Substitutions in a nanobody modelled against a DUF2262 domain-containing protein

The target is a DUF2262 domain-containing protein from Eubacteriales.

Target sequence: MYNFTLDQFIHKKVIEINDRYPLFIFEENVTLMIECSWRLRDNETIVVGCSEYNSKETHKKTHKKLLDLLKGQAIQHIECIPPVSDLLIHFSNGLYLELFSNSTEYESWTLADEKGFQLVSAPGGKVCFFE

Starting nanobody, numbered sequentially rather than by an antibody scheme: QVQLVESGGGSVQPGESLRLSCQASGRDFRRYQMAWYRQAPGKQRELVARIFSRGGILYGDSAWGRFTISRDNTRNTVYLQMTSLNVEDTAVYYCNGIRFYAGAGATPDEYWGRGTQVTVSS

Predicted complex (target, then binder):
Amino acid sequence: MYNFTLDQFIHKKVIEINDRYPLFIFEENVTLMIECSWRLRDNETIVVGCSEYNSKETHKKTHKKLLDLLKGQAIQHIECIPPVSDLLIHFSNGLYLELFSNSTEYESWTLADEKGFQLVSAPGGKVCFFE
Amino acid sequence: QVQLVESGGGSVQPGESLRLSCQASGRDFRRYQMAWYRQAPGKQRELVARIFSRGGILYGDSAWGRFTISRDNTRNTVYLQMTSLNVEDTAVYYCNGIRFYAGAGATPDEYWGRGTQVTVSS
Repeated sequence: MYNFTLDQFIHKKVIEINDRYPLFIFEENVTLMIECSWRLRDNETIVVGCSEYNSKETHKKTHKKLLDLLKGQAIQHIECIPPVSDLLIHFSNGLYLELFSNSTEYESWTLADEKGFQLVSAPGGKVCFFE
Repeated sequence: QVQLVESGGGSVQPGESLRLSCQASGRDFRRYQMAWYRQAPGKQRELVARIFSRGGILYGDSAWGRFTISRDNTRNTVYLQMTSLNVEDTAVYYCNGIRFYAGAGATPDEYWGRGTQVTVSS
């Protein structure tokens, strides 16, 4: 169990998704930078894969699909998952965004707001928390 | 230890451009998230832009559309290209670097430069 809460992010809506390592921008300038493996799924199927997102041939179509599916959707649940800080976000349209911390040398994802909150999946999947 | 040295500040007129540079000493520059912050008189320090260790970029509200952050890992340098400057951009601009380590309880290394003044006035 981690010693921080993510409850302040519940109900924040996706405003925009920038296409460099996708950067999610939520309401009130909450940001999620993704630098690891990830997927968007429903209860049964992967709907958007980072493999297609990272391929030159399919990136543009995949980014458009990701944005079309999530823009305006609100966070219903968000959870940092021990022991290696995977991240799960459940959206209001029933889709799940799952991030898989996958580096021994680099950060995997960073969640931040404009008030100084910062949560980082650090190398090895350790969590660094600031506010 | 890492030292960060900013350069490229100065006085310009509204509408002009400046390019700031931040030279980092030390090893493993490519592992650092690098950022530019600024502080205008009487205001709190604010994020201008951050470039993550693998090249992801986050822009603060004040920079969006006008400023570009970039890095050159072979020269241990981060840049801020500022265009369409206005008087509200007058501030001391600070380079920031932060590195996260593997290991339980590891505290990240964070470094700040001394800042470079940017003044926009007619």

Every structure and effect on binding reported here comes from computation, not experiment.

Step 1 is S53T in CDR2, where the binder's Ser53 lies against target Tyr106 and hydrogen-bonds to Glu107. With threonine swapped in, the nanobody is predicted to bind more strongly, and this variant replaces the starting design as the reference. Thr53 rests on Glu107 and bonds to its backbone. Binder Arg30, Gln33 and Gly55 gain contacts, while Arg54, Leu58 and Asp61 each lose one. Threonine keeps the hydroxyl and adds a methyl group, which may settle CDR2 slightly differently against the target.

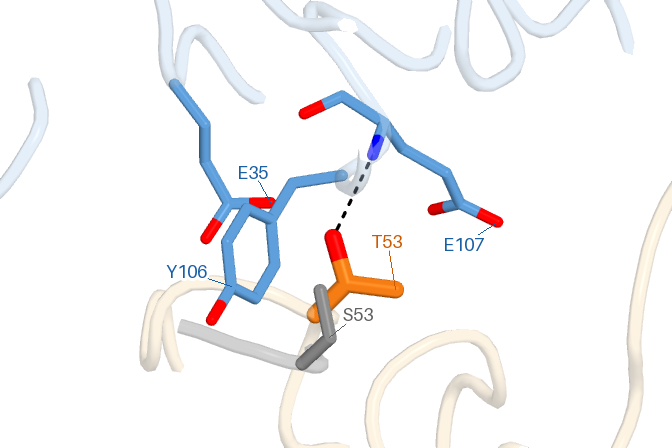
S53T near target Glu35, Tyr106 and Glu107, with the old side chain in gray, the new one in orange and target residues in blue. Here and below, any dashes link polar atoms that lie close in one sampled model; the text follows the consensus of the predictions, so the two can differ.

Step 2 is Q33R+A102S. In CDR1, Gln33 touches target Glu107 and hydrogen-bonds to it and to Thr110; in CDR3, Ala102 touches target Lys126. The variant is predicted to associate more readily than the reference and takes its place. Arg33 forms a salt bridge with Glu107 and hydrogen bonds with Thr110 and Gln118, while Ser102 lies against Pro123. Thr53 loses its contacts with Glu107. A long, positive side chain plausibly suits this acidic, polar patch, but the gain cannot be assigned to either edit alone.

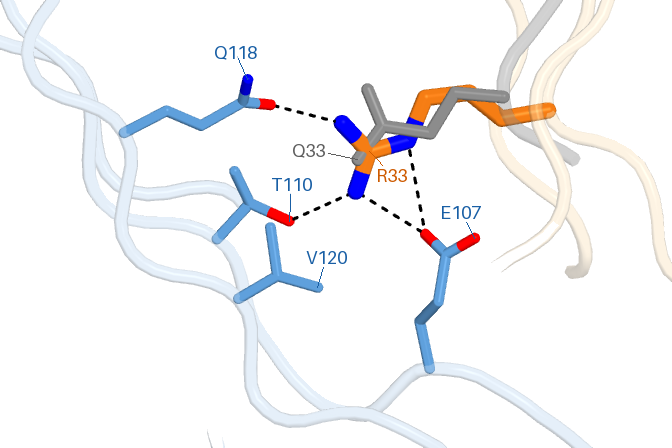
Q33R with target Glu107, Thr110, Gln118 and Val120.

Step 3 is R33H, replacing the arginine that links to target Glu107, Thr110 and Gln118. The modelled interaction is far worse, and the reference stands. No reliable bound arrangement emerges, so there are no new contacts to interpret. Histidine is shorter and mostly uncharged at neutral pH, and probably cannot span the same partners.

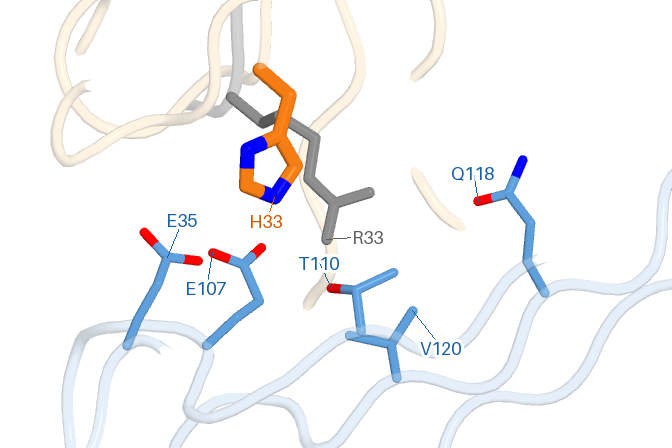
R33H with target Glu35, Glu107, Thr110, Gln118 and Val120.

Step 4, R33K, exchanges the same arginine, with its salt bridge and hydrogen bonds, for lysine. The edit is predicted to be unfavorable for binding and is not kept. Lys33 retains the salt bridge to target Glu107 but bonds to neither Thr110 nor Gln118, and binder Arg54, Leu58 and Phe100 each lose a packing contact. Positive charge alone appears insufficient: arginine's broad guanidinium group can serve more partners than lysine's amine.

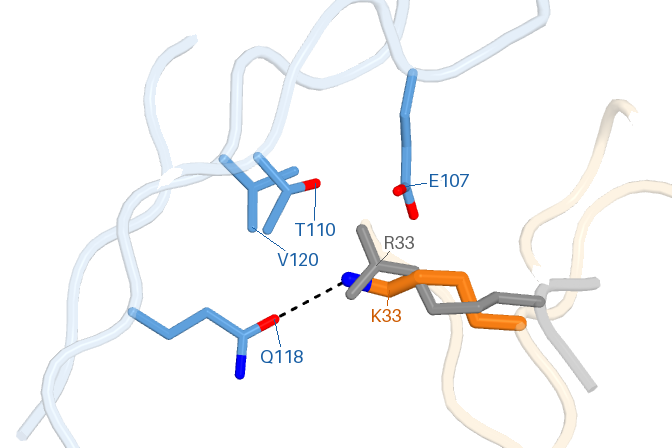
R33K with target Glu107, Thr110, Gln118 and Val120.

Step 5 is R54N in CDR2. The Arg54 side chain hydrogen-bonds to the backbone of target Glu35 and Glu107, and its own backbone bonds to Tyr21 and Glu35. It also lies against Tyr21, Glu35 and Tyr106. In predicted binding, the edit is a setback, and the reference is unchanged. Asn54 only rests on Glu35, and contacts shift elsewhere in the interface. Asparagine is polar but probably too short to bridge the two target loops.

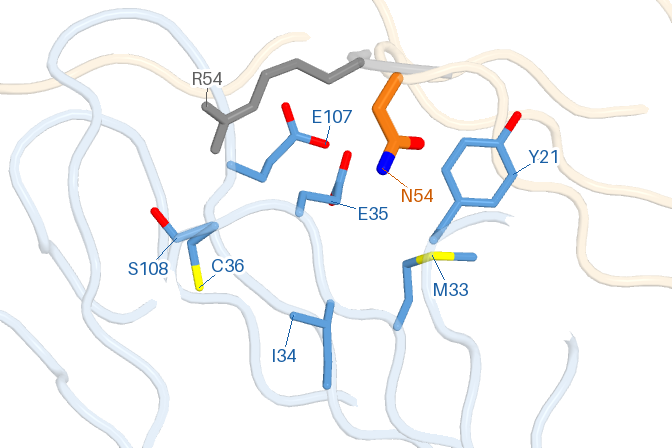
R54N with target Tyr21, Met33, Glu35 and Glu107.

Step 6 is R54L+Y101N, altering that bridging arginine and CDR3 Tyr101, which only grazes target Ala122 and Pro123. The pair appears to hurt computed binding severely and is dropped. Leu54 preserves the packing and the hydrogen bonds made by its own backbone, but its side chain cannot bond to the backbone of Glu35 or Glu107. Asn101 has no lasting contact. The missing hydrogen bonds are a plausible cause, although the two edits are not tested separately.

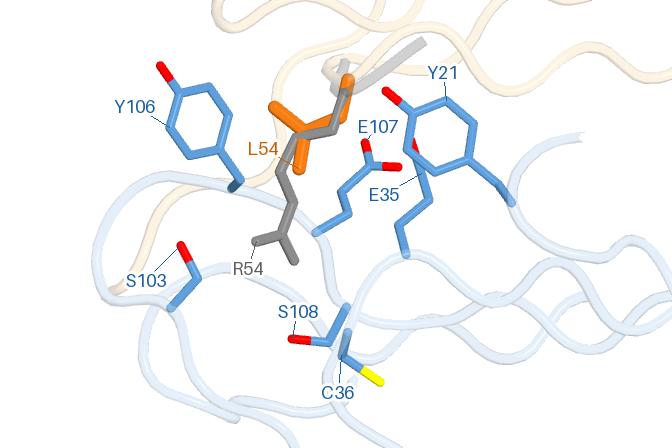
R54L with target Tyr21, Glu35, Tyr106 and Glu107.

Step 7 is R33K+S102V, changing the arginine that meets target Glu107, Thr110 and Gln118 and the serine beside Pro123. With both swapped in, the nanobody is expected to be a much weaker binder, so the reference stays. Lys33 holds Glu107 and Thr110 but misses Gln118, and Val102 touches Lys126 instead of Pro123. The drop exceeds that of R33K alone, suggesting that the branched, nonpolar valine adds a cost of its own.

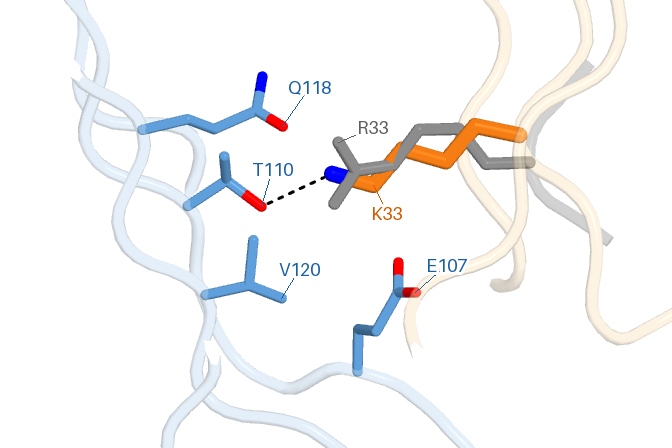
R33K with target Glu107, Thr110, Gln118 and Val120.

Step 8 is R54P, at the arginine whose backbone and side chain together engage target Tyr21, Glu35, Tyr106 and Glu107. The variant is predicted to associate far less readily than the reference and is discarded. The model yields no dependable placement on the target. Proline lacks both a backbone amide hydrogen and side-chain donors, and its ring may also distort CDR2.

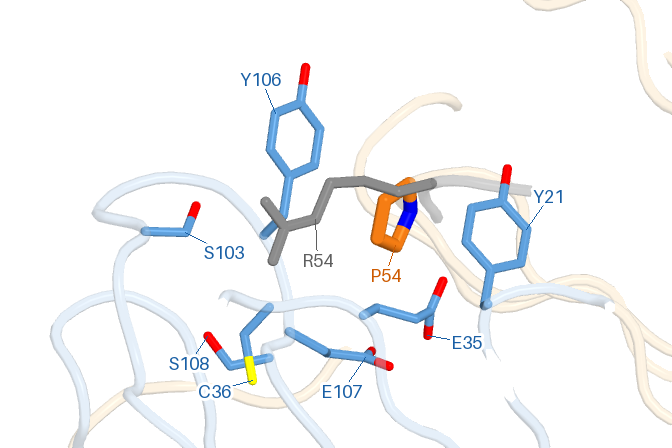
R54P with target Tyr21, Glu35, Tyr106 and Glu107.

Step 9 is F52Q in CDR2, where Phe52 lies against target Met33 and Glu35. The modelled interaction is better, and the variant becomes the reference. Gln52 keeps both contacts and adds a hydrogen bond to Glu35, so an amide probably suits this acidic neighbor better than an aromatic ring does. Binder Leu58 now reaches target Thr31, framework Asp61 bonds to Asn29, and Phe100 touches Ala122. The gain comes even though Arg33 gives up its salt bridge and its bond to Thr110, and Arg54 no longer rests on Tyr21.

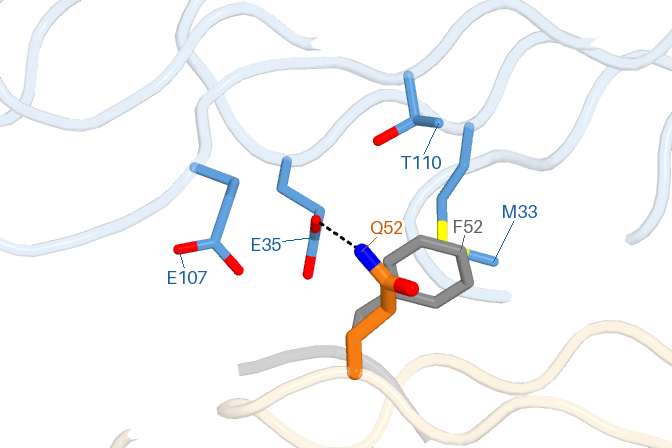
F52Q with target Met33, Glu35, Glu107 and Thr110.

Step 10 is I98Y+A106T in CDR3. Binder Ile98 just brushes target Phe130, and the backbone of binder Ala106 hydrogen-bonds to Lys126. The pair is predicted to be strongly unfavorable for binding and is not retained. Tyr98 makes fuller contact with Phe130, but Thr106 has no stable hold on the target. The lost backbone bond or a reshaped CDR3 may outweigh the aromatic contact; neither edit can be singled out.

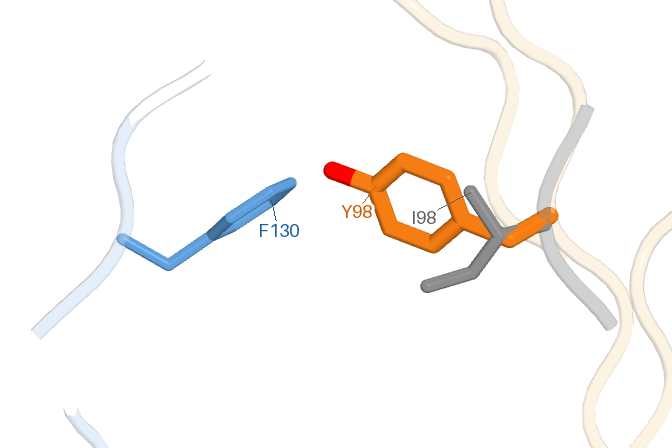
I98Y with target Phe130.

Step 11 is R54F. In the current reference, Arg54 bonds to the backbone of target Glu35 and Glu107 and lies against Tyr106. For predicted binding, this is a large loss, and the reference holds. Phe54 keeps only the Tyr106 contact, and a new hydrogen bond from binder Arg50 to target Gln118 does not compensate. As with leucine, packing seems a poor substitute for arginine's hydrogen bonds.

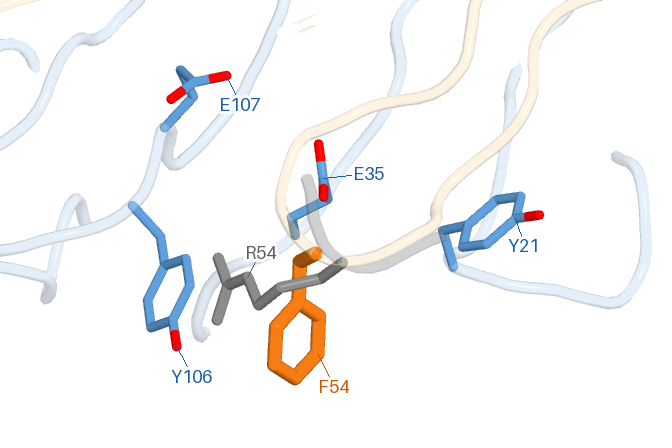
R54F with target Tyr21, Glu35, Tyr106 and Glu107.

Step 12 is R31K in CDR1, where Arg31 forms a salt bridge with target Glu105. The edit seems to matter little for computed binding, and the reference is kept. Lys31 makes no persistent contact, which suggests that this salt bridge contributes little, perhaps because water competes for both charges.

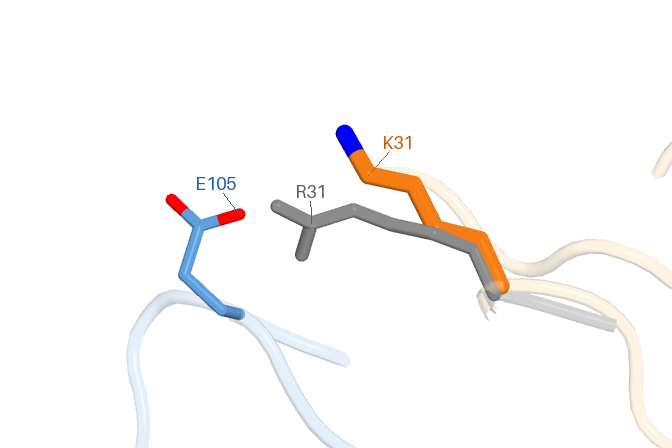
R31K with target Glu105.

Step 13 is T53L+L58I in CDR2. Thr53 by now touches target Tyr106 and Glu107 only lightly, and Leu58 rests on Leu23 and Thr31. With these two swapped in, the nanobody is predicted to bind more weakly, and they are set aside. Leu53 lies against Tyr106, Ile58 trades Thr31 for Met33, and binder Gln52 gains a hydrogen bond to Glu107. The contacts do not explain the loss or show which edit causes it.

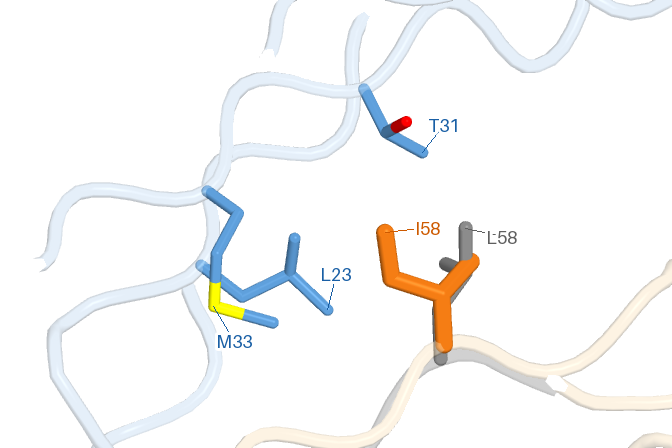
L58I with target Leu23, Thr31 and Met33.

Step 14 is T107Q in CDR3, where the binder's Thr107 makes only glancing contact with target Lys126. The variant is expected to associate about as readily as the reference, which remains in place. Gln107 finds no consistent partner, so this side chain probably has little part in the interface.

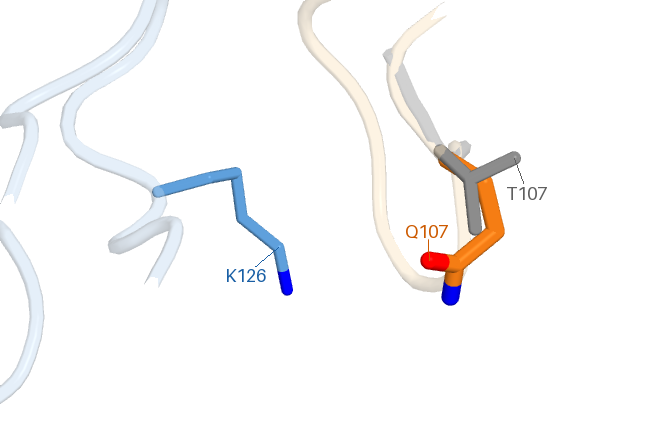
T107Q with target Lys126.

Step 15 is R54W, replacing the arginine that touches target Tyr106 and bonds to the backbone of Glu35 and Glu107. The modelled interaction is far worse, and the edit is not adopted. No credible bound arrangement is found. The bulky, rigid indole probably cannot reproduce arginine's reach between the two loops.

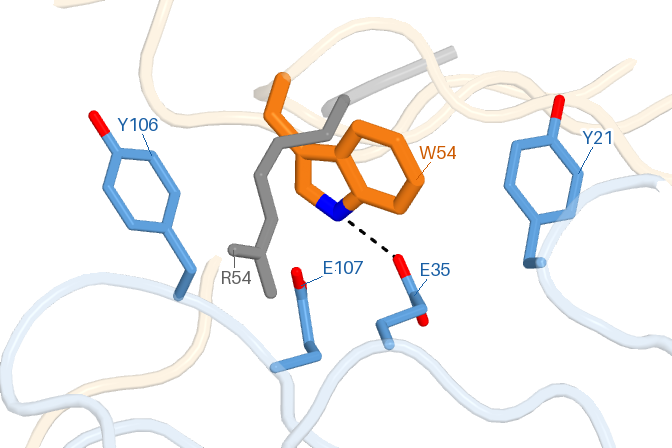
R54W with target Tyr21, Glu35, Tyr106 and Glu107.

The best design overall is the reference from step 9, carrying Q33R+F52Q+S53T+A102S. Its interface is modelled with confidence, and it is predicted to bind far better than the starting nanobody.

Final sequence: QVQLVESGGGSVQPGESLRLSCQASGRDFRRYRMAWYRQAPGKQRELVARIQTRGGILYGDSAWGRFTISRDNTRNTVYLQMTSLNVEDTAVYYCNGIRFYSGAGATPDEYWGRGTQVTVSS

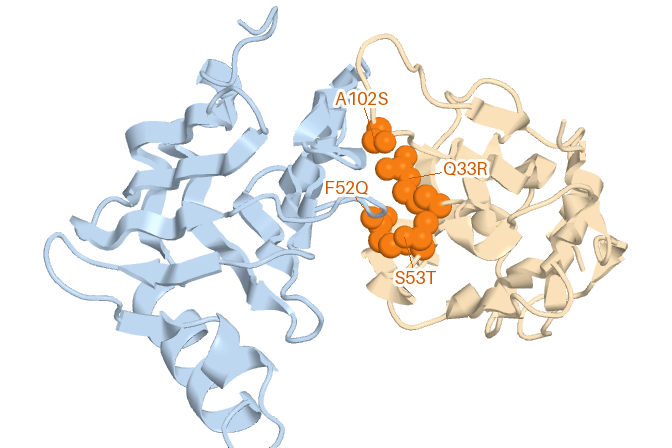
The whole final complex, with the target in pale blue, the binder in pale orange and side chains that differ from the start as orange spheres.

The predictions favor a binder that offers hydrogen-bond donors to the target's acidic loops. Arginine at binder position 54 is the clearest preference, tying together the backbone of target Glu35 and Glu107 while resting on Tyr106. Position 33 also favors arginine, which in the final model bonds to target Gln118 without the earlier salt bridge. Position 52 favors glutamine over phenylalanine beside target Met33 and Glu35, and position 53 favors the small, polar threonine over serine.

The main nonpolar contact is binder Phe100, spread over target Val120, Ala122, Pro123, Cys128 and Phe130 and touching Glu107. Binder Ser102 and Pro108 flank it, and the Ala106 backbone bonds to target Lys126. Binder Leu58 covers target Leu23 and Thr31, and Asp61 bonds to Asn29. Phe100, Pro108 and Asp61 are never varied, so their importance is inferred from contacts alone. Binder positions 31 and 107 tolerate the polar replacements tried.

The predictions argue against shorter, aromatic or proline side chains at binder position 54, histidine or lysine at 33, and probably valine at 102. I98Y+A106T and T53L+L58I are also disfavored as pairs, although each creates new contacts with the target.